Q: What chemical problem does this site on the sulfur reduction protein DsrE pose?

A: Its helices, strands and loops place nonpolar side chains among charges of both signs. A binder has to cover the greasy parts while satisfying the polar groups it takes away from water. All structures and outcomes here come from computation, and none is measured.

Q: The target sequence is: MLDRWIRQVGVALAVTALGTFAAAEASHLSDNPKKHKIVYQLNEAGIEKARFVLGNIQNHINGVGTQHIEAVELVVFGPALKVFVTKDMDSAVRQILERLQTQGLSFGACGNTMRNFNLTLDQLVEGAKPLPQGGVVRLMELQEQGYINIHP

The starting binder is: SLREEAIEELRRIKSALEDAIAPLMDENDAIDKSGDNSKRAAQRKKQIYRQLDALFDAKDAVRRAIRALQ

In silico complex, binder last:
């Protein structure tokens, strides 16, 4: 008689404990999200490469969620920068980039590349940030700050 | 309207950010043209880069706010 009571109490306590553990873990996860810092680089000419890299950034944001991204920057240098001259920009590239900027993407234009191509900031896509240190120095600085570097 | 007044204030802030950016860009260019490769010059340029990064990020946030109100 006493053994049945002990087993029934033990099963009830185990069920209650499992329920409380699940609720506590769910609450804990919602209170402490991880935040990532990410830098992408693009240096290769051509609309197809630009769409590919921008698509990868969009997939990255979708995969982890914007609430888990502290910062995402695209650093553009070399021949790739010409793709982002507003006057000549492909409409699909423009749409993807504008959507990414609305989601918090920072666009960094290499200052050395701008000088070499005689480009001013007002000729580049709206919201572009000049990088006077240059693109590769910017990549080094961001990595020293804990950014994850991705070169698709 | 209040929307138009907010846009005008944001434009004033954008202009003030541009006024803060210009002398930092000029100082960085002057250091580059001087050929000064000392440790002190490198430290100052690194500080300038951090300040420009913050100011351009603020300018872009103001731009997006103006666009959202239009």
């Amino acid at each position: 008689m006493l053994d049945r009571w002990i087993r029934q109490v033990g099963v009830a306590l185990a069920v209650t404990a499992l329920g409380t553990f699940a609720a506590a873990e769910a609450s804990h996860l919602s209170d402490n999200p991880k935040k990532h810092k990410i830098v992408y680089q693009l240096n290769e000419a051509g609309i197809e490469k630009a769409r590919f890299v921008l698509g990868n950034i969009q997939n990255h944001i979708n995969g982890v969620g914007t609430q888990h991204i502290e910062a995402v920057e695209l650093v553009v240098f070399g021949p790739a920068l010409k793709v982002f001259v507003t006057k000549d920009m492909d409409s699909a590239v423009r749409q993807i980039l504008e959507r990414l900027q609305t989601q918090g993407l920072s666009f960094g234009a290499c200052g050395n590349t701008m000088r070499n191509f005689n480009l001013t900031l007002d000729q580049l896509v709206e919201g572009a940030k000049p990088l006077p240190q240059g693109g590769v120095v910017r990549l080094m600085e961001l990595q020293e700050q804990g950014y994850i570097n991705i070169h698709p | 309207s209040l929307r138009e007044e907010a846009i005008e204030e944001l434009r004033r802030i954008k202009s003030a950010l541009e006024d803060a950016i210009a002398p930092l860009m000029d100082e960085n260019d002057a250091i580059d043209k001087s050929g000064d490769n000392s440790k002190r010059a490198a430290q100052r340029k690194k500080q300038i880069y951090r300040q420009l990064d913050a100011l351009f990020d603020a300018k872009d946030a103001v731009r997006r706010a103006i666009r959202a109100l239009q």

How do they meet?

A: Through the binder's second helix. Y49 lies against target P132 and Q133, and F56 against K129 and P130. D53 and D57 form salt bridges with K129, D53 also with R138, and R63 and R67 meet E126. Residues numbered above 70 are always the target's. Each trial is compared with the parent, the best design so far.

Q: What does R63S do?

A: The calculation strongly disfavors it. In the second helix, R63 rests against target E126, whereas with serine the model cannot place the binder reliably. A short side chain probably lacks the reach needed here.

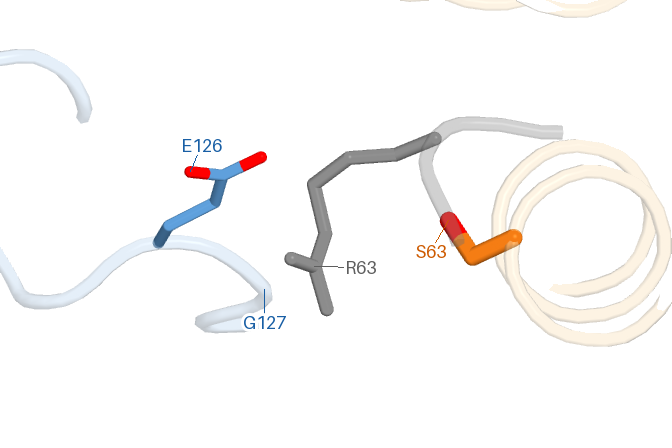
R63S near target E126 and G127, with the old side chain gray, the new one orange and target residues blue. Dashes in these pictures mark polar contacts in a single prediction; the text follows the consensus of the predictions, so the two can differ.

Q: And K46N, earlier in that helix?

A: The variant is much less likely to bind, by the model, and its position on the target becomes uncertain. K46 has no consistent target contact, so the contacts offer no explanation.

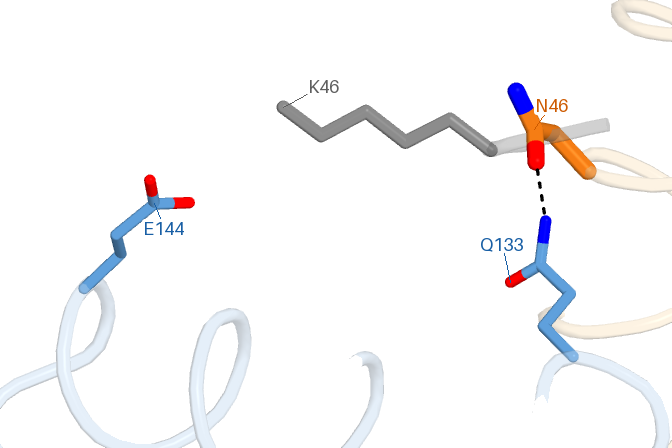
K46N with target Q133 and E144.

Q: How does Y49H fare?

A: It is disfavored by the calculation. Tyrosine lies against target P132 and Q133, but histidine yields no dependable arrangement. Its smaller, more polar ring may cover that surface less well.

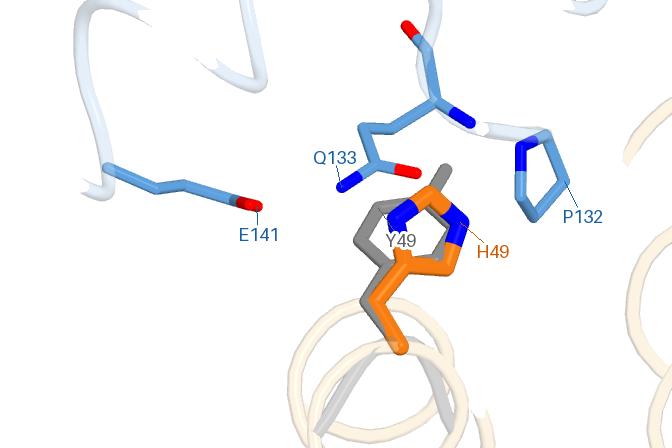
Y49H laid onto the parent's pose, with target P132, Q133 and E141.

Q: What about Y49F?

A: By the model, this is less likely to bind, again with uncertain placement. Phenylalanine keeps the ring and removes only the hydroxyl. Both replacements lack that group, suggesting that it matters, although the starting structure shows no hydrogen bond from it to the target.

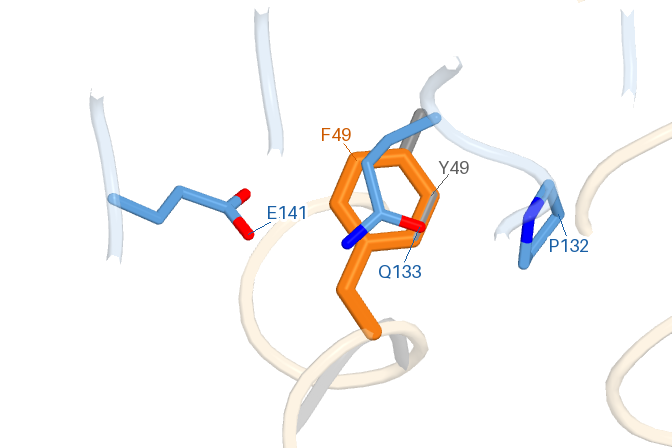
Y49F laid onto the parent's pose, with target P132, Q133 and E141.

Q: What comes of L52I?

A: The calculation favors it, and it becomes the parent. In the second helix, leucine only grazes target P132, while isoleucine sits against it. Branching nearer the backbone may suit the proline ring, though the binder also adopts a different pose, so the gain need not be purely local.

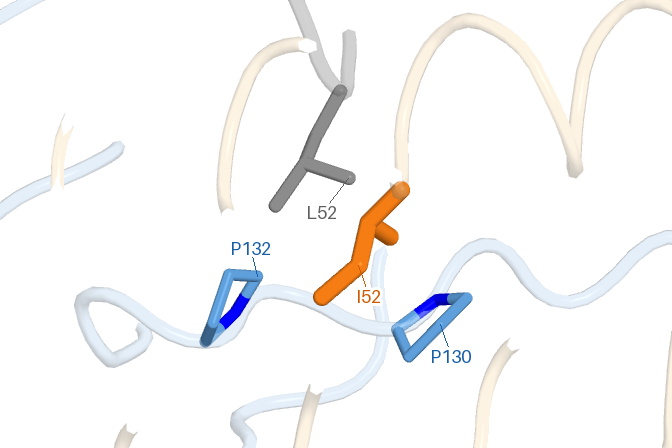
L52I with target P130 and P132.

Q: How about R63D?

A: It is less likely to bind, by the model. Aspartate replaces arginine's contact with target E126 by a nearby like charge. Binder E18 also ends up near E126 and loses its contacts with L121 and D122. Repulsion probably adds to the lost reach seen with serine.

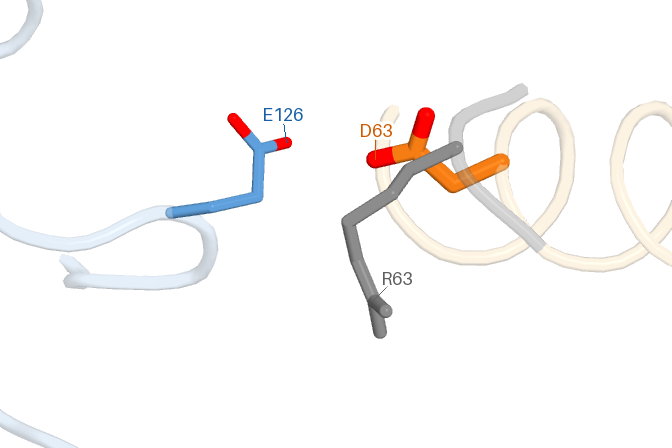
R63D with target E126.

Q: In the first helix, what does K14R do?

A: The calculation rates it about the same, so the parent stays. Either side chain forms a salt bridge with target E126, and positive charge seems sufficient. Binder E18 gains a hydrogen bond to the D122 backbone, without evident benefit.

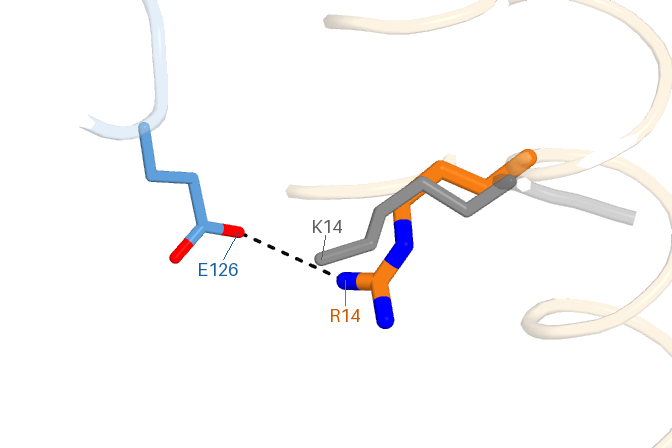
K14R with target E126.

Q: And I21Q, in the same helix?

A: This change is disfavored by the calculation. Isoleucine touches target L121, whereas glutamine meets P130 in a shifted pose. Binder N28 and I52 gain contacts with P132 and P130, respectively, but E18 leaves L121 and D122 for the vicinity of like-charged E126, and F56 loses A128. L121 probably prefers a nonpolar neighbor.

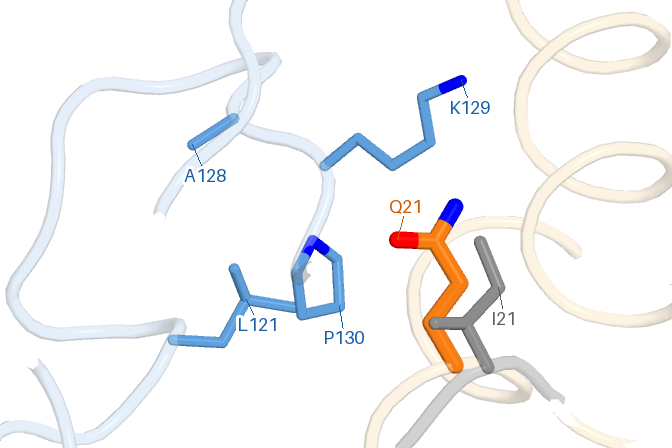
I21Q, with the old binder laid onto the new pose, and target L121, A128, K129 and P130.

Q: What happens with K59Y?

A: The design is far more likely to bind, by the model, and becomes the parent. This second-helix lysine only brushes target L121 and A128. Tyrosine lies against L121 and hydrogen-bonds to the D122 backbone, plausibly suiting a spot that is both greasy and polar. The pose shifts too: binder K14 trades its salt bridge from E126 to D122, E18 loses contact with D122 but bonds to the L121 backbone, and N28 reaches P132.

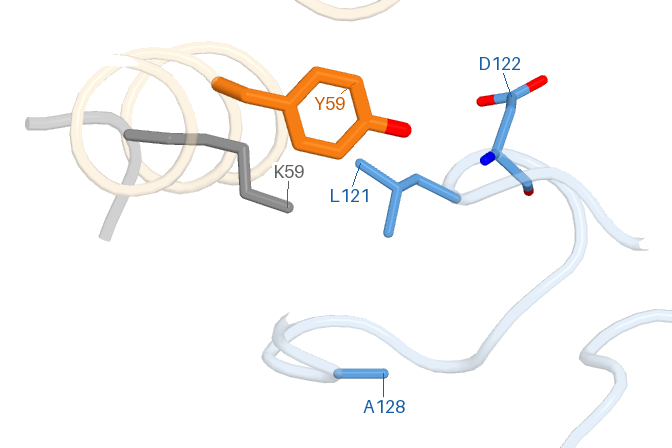
K59Y with target L121, D122 and A128.

Q: What is the result of R67K?

A: The calculation disfavors it. Near the end of the second helix, arginine both lies against target E126 and forms a salt bridge with it. Lysine keeps only the bridge, so arginine's broad, flat tip seems to contribute beyond its charge.

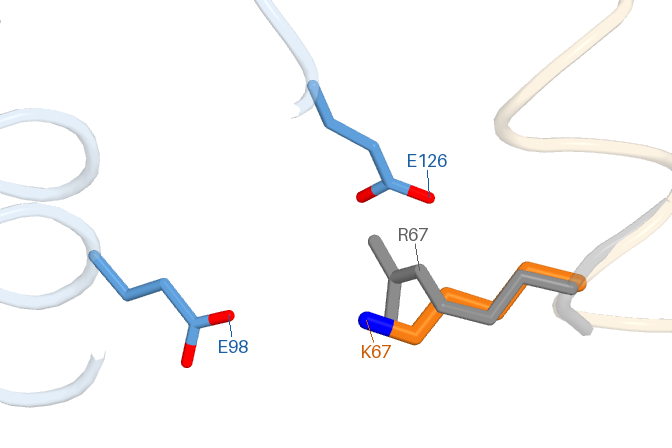
R67K with target E98 and E126.

Q: How does E18D turn out?

A: Much less likely to bind, by the model. This first-helix glutamate touches target L121 and hydrogen-bonds to its backbone. Aspartate does so with both L121 and D122, but brings its charge close to that of D122. Although binder Y59 adds a bond to D122, N28 loses packing against P132, and F56 and D60 lose G127. The shorter acid may buy local contacts at the cost of repulsion and a poorer overall fit.

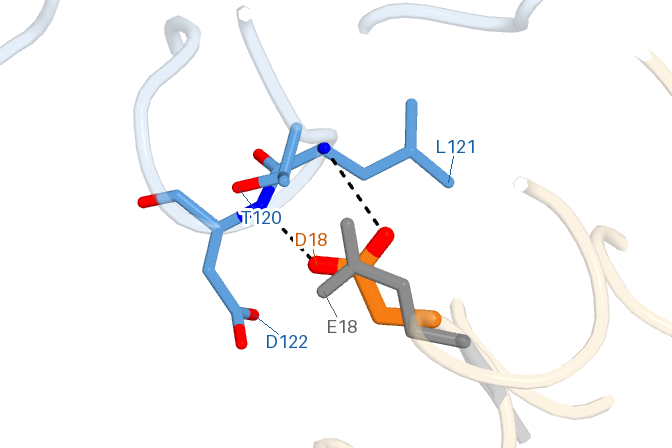
E18D with target T120, L121 and D122.

Q: What about Y59W?

A: It is strongly disfavored by the calculation. Tryptophan lies against target E126 and G127, giving up tyrosine's L121 contact and bond to the D122 backbone. Binder E18 also loses L121, and K14 returns from D122 to E126. The position apparently needs tyrosine's shape and hydroxyl more than aromatic bulk.

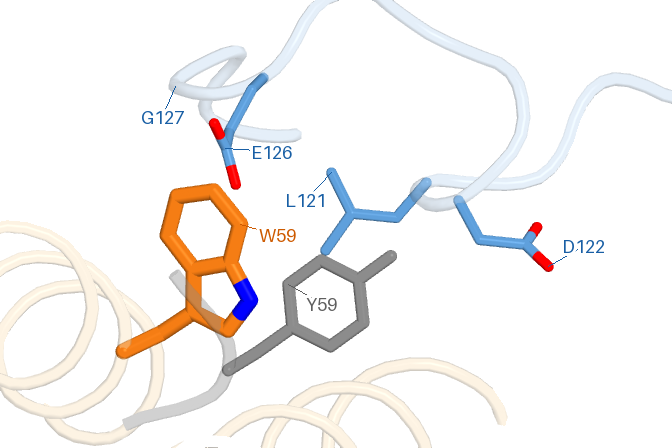
Y59W with target L121, D122, E126 and G127.

Q: And R67E?

A: Binding becomes less likely, by the model. Arginine's salt bridge and packing with target E126 give way to neighboring negative charges, which presumably repel. Binder R63 also loses D122, while E18 gains contacts with T120 and the D122 backbone.

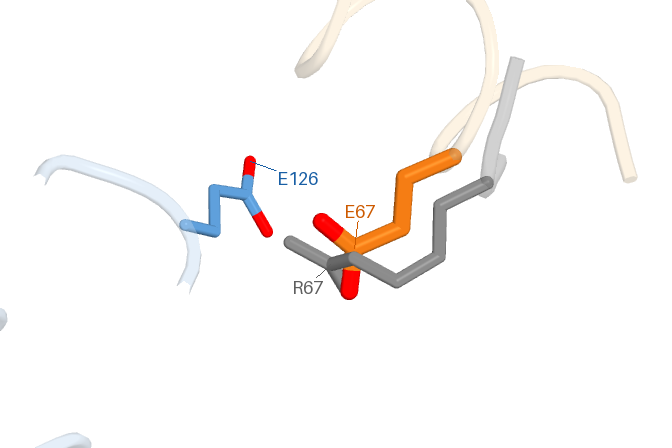
R67E with target E126.

Q: What does I52V do?

A: The calculation sees essentially no difference, and isoleucine stays. Valine still sits against target P132, though binder R63 loses some contact with D122. Both residues branch next to the backbone, unlike the original leucine, so that shape may matter more than size.

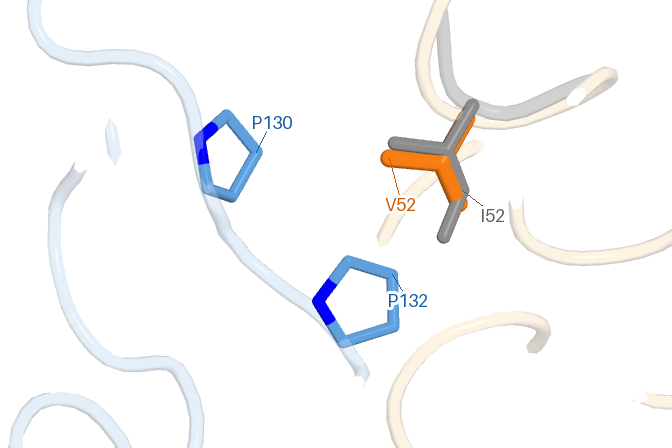
I52V with target P130 and P132.

Q: How does N28R, in the first helix, fare?

A: The calculation heavily disfavors it. Asparagine rests against target P132 and hydrogen-bonds to its backbone. Arginine keeps the bond and adds one to N112, but loses the packing. Binder M25 moves from P130 to R115, D29 loses packing against R115, and F56 loses G127. Y59 adds a bond to D122, but E18 nears that like charge. The long side chain seems to unsettle the surrounding fit.

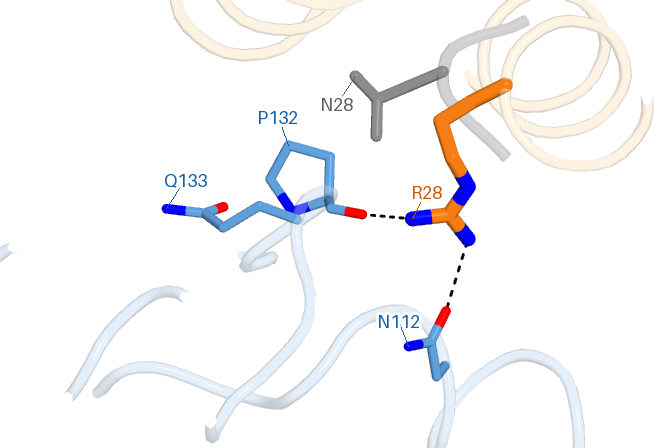
N28R with target N112, P132 and Q133.

Q: What comes of E18R?

A: It is about as likely to bind as the parent, by the model, and is not kept. Arginine exchanges glutamate's contacts with target L121 for a salt bridge with D122. Binder Y59 adds a bond to D122, while R63 loses packing there and K33 approaches like-charged R115. These effects may cancel. Given the aspartate result, length seems to matter more here than the sign of the charge.

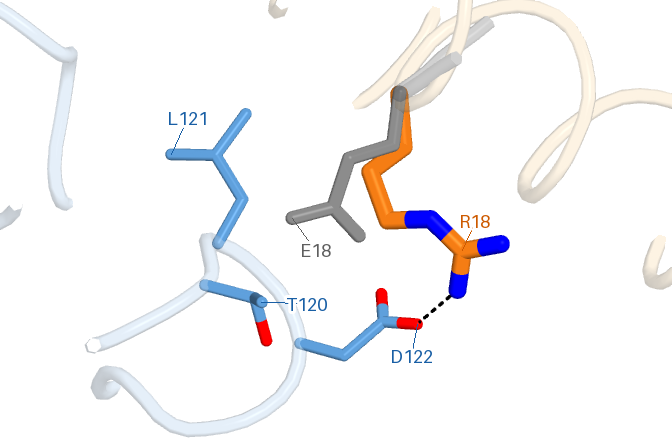
E18R with target T120, L121 and D122.

Q: And D53T, in the second helix?

A: The calculation favors it, making it the parent. Aspartate touches target K129 and forms a salt bridge with it, while threonine keeps the contact and makes a hydrogen bond instead. Binder Y49 now also touches and bonds to K129, and I48 reaches P132. A compact neutral residue may let its neighbors settle closer, outweighing the lost charge pair.

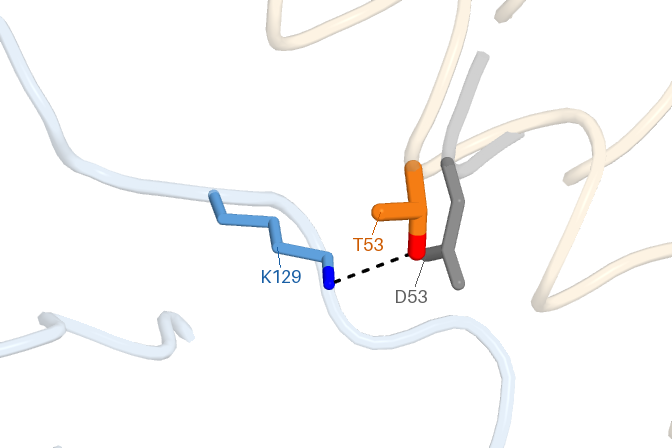
D53T with target K129.

Q: What happens with R63Y?

A: The variant is less likely to bind, by the model. In this parent, arginine hydrogen-bonds to the backbone of target L121, D122 and L124 and lies against D122 and E126. Tyrosine only rests against E126 and G127. As the pose shifts, binder E18 loses its L121 bond and touches D122, I21 loses L121, K14 switches to E126, and Y59 bonds to the G127 backbone. Like serine and aspartate, tyrosine probably cannot replace arginine's combination of reach, positive charge and hydrogen-bond donors.

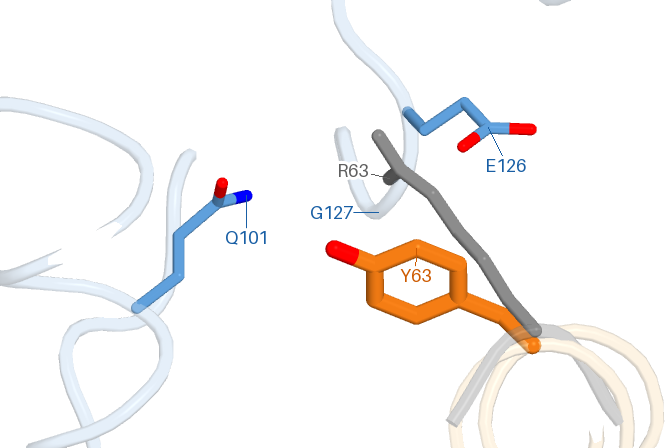
R63Y, with the old binder laid onto the new pose, and target Q101, E126 and G127.

Q: Which design comes out best overall?

A: The one carrying L52I, K59Y and D53T. By the model, it is far more likely to bind than the start, and its interface is predicted with confidence.

Its sequence is: SLREEAIEELRRIKSALEDAIAPLMDENDAIDKSGDNSKRAAQRKKQIYRQITALFDAYDAVRRAIRALQ

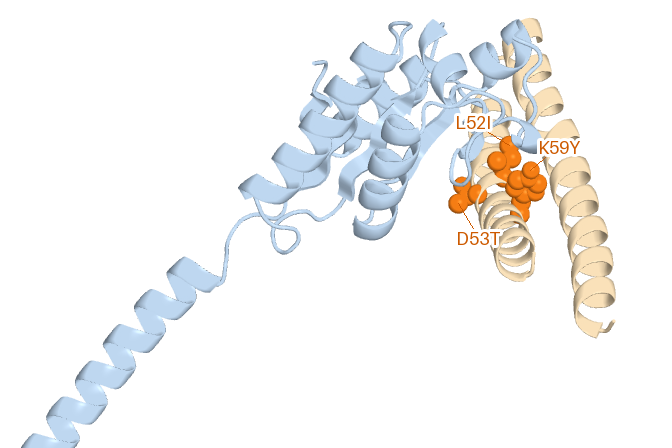
The whole final complex, with the target pale blue, the binder pale orange and side chains that differ from the start as orange spheres.

Q: So what does this target want from a binder?

A: The predictions favor nonpolar cover for target L121, P130 and P132, edged with hydrogen bonds to the backbone. At L121, that means binder I21 and a tyrosine at 59, whose hydroxyl can reach the D122 backbone. F56 spans L121 and the stretch from G127 to P130, and M25 covers both prolines. Beside P132, the model prefers isoleucine or valine at 52, a compact asparagine at 28 and tyrosine at 49. At target K129, it favors neutral threonine over aspartate at 53.

Around acidic D122 and E126, the predictions favor arginine at binder positions 63 and 67, with K14 and R64 adding salt bridges. Arginine appears acceptable at 14, as does either glutamate or arginine at 18.

They disfavor acids at 63 and 67, a short acid at 18, glutamine at 21, oversized residues at 28 and 59, and even conservative substitutes for Y49 and R67. They also favor keeping K46, for reasons its contacts do not reveal.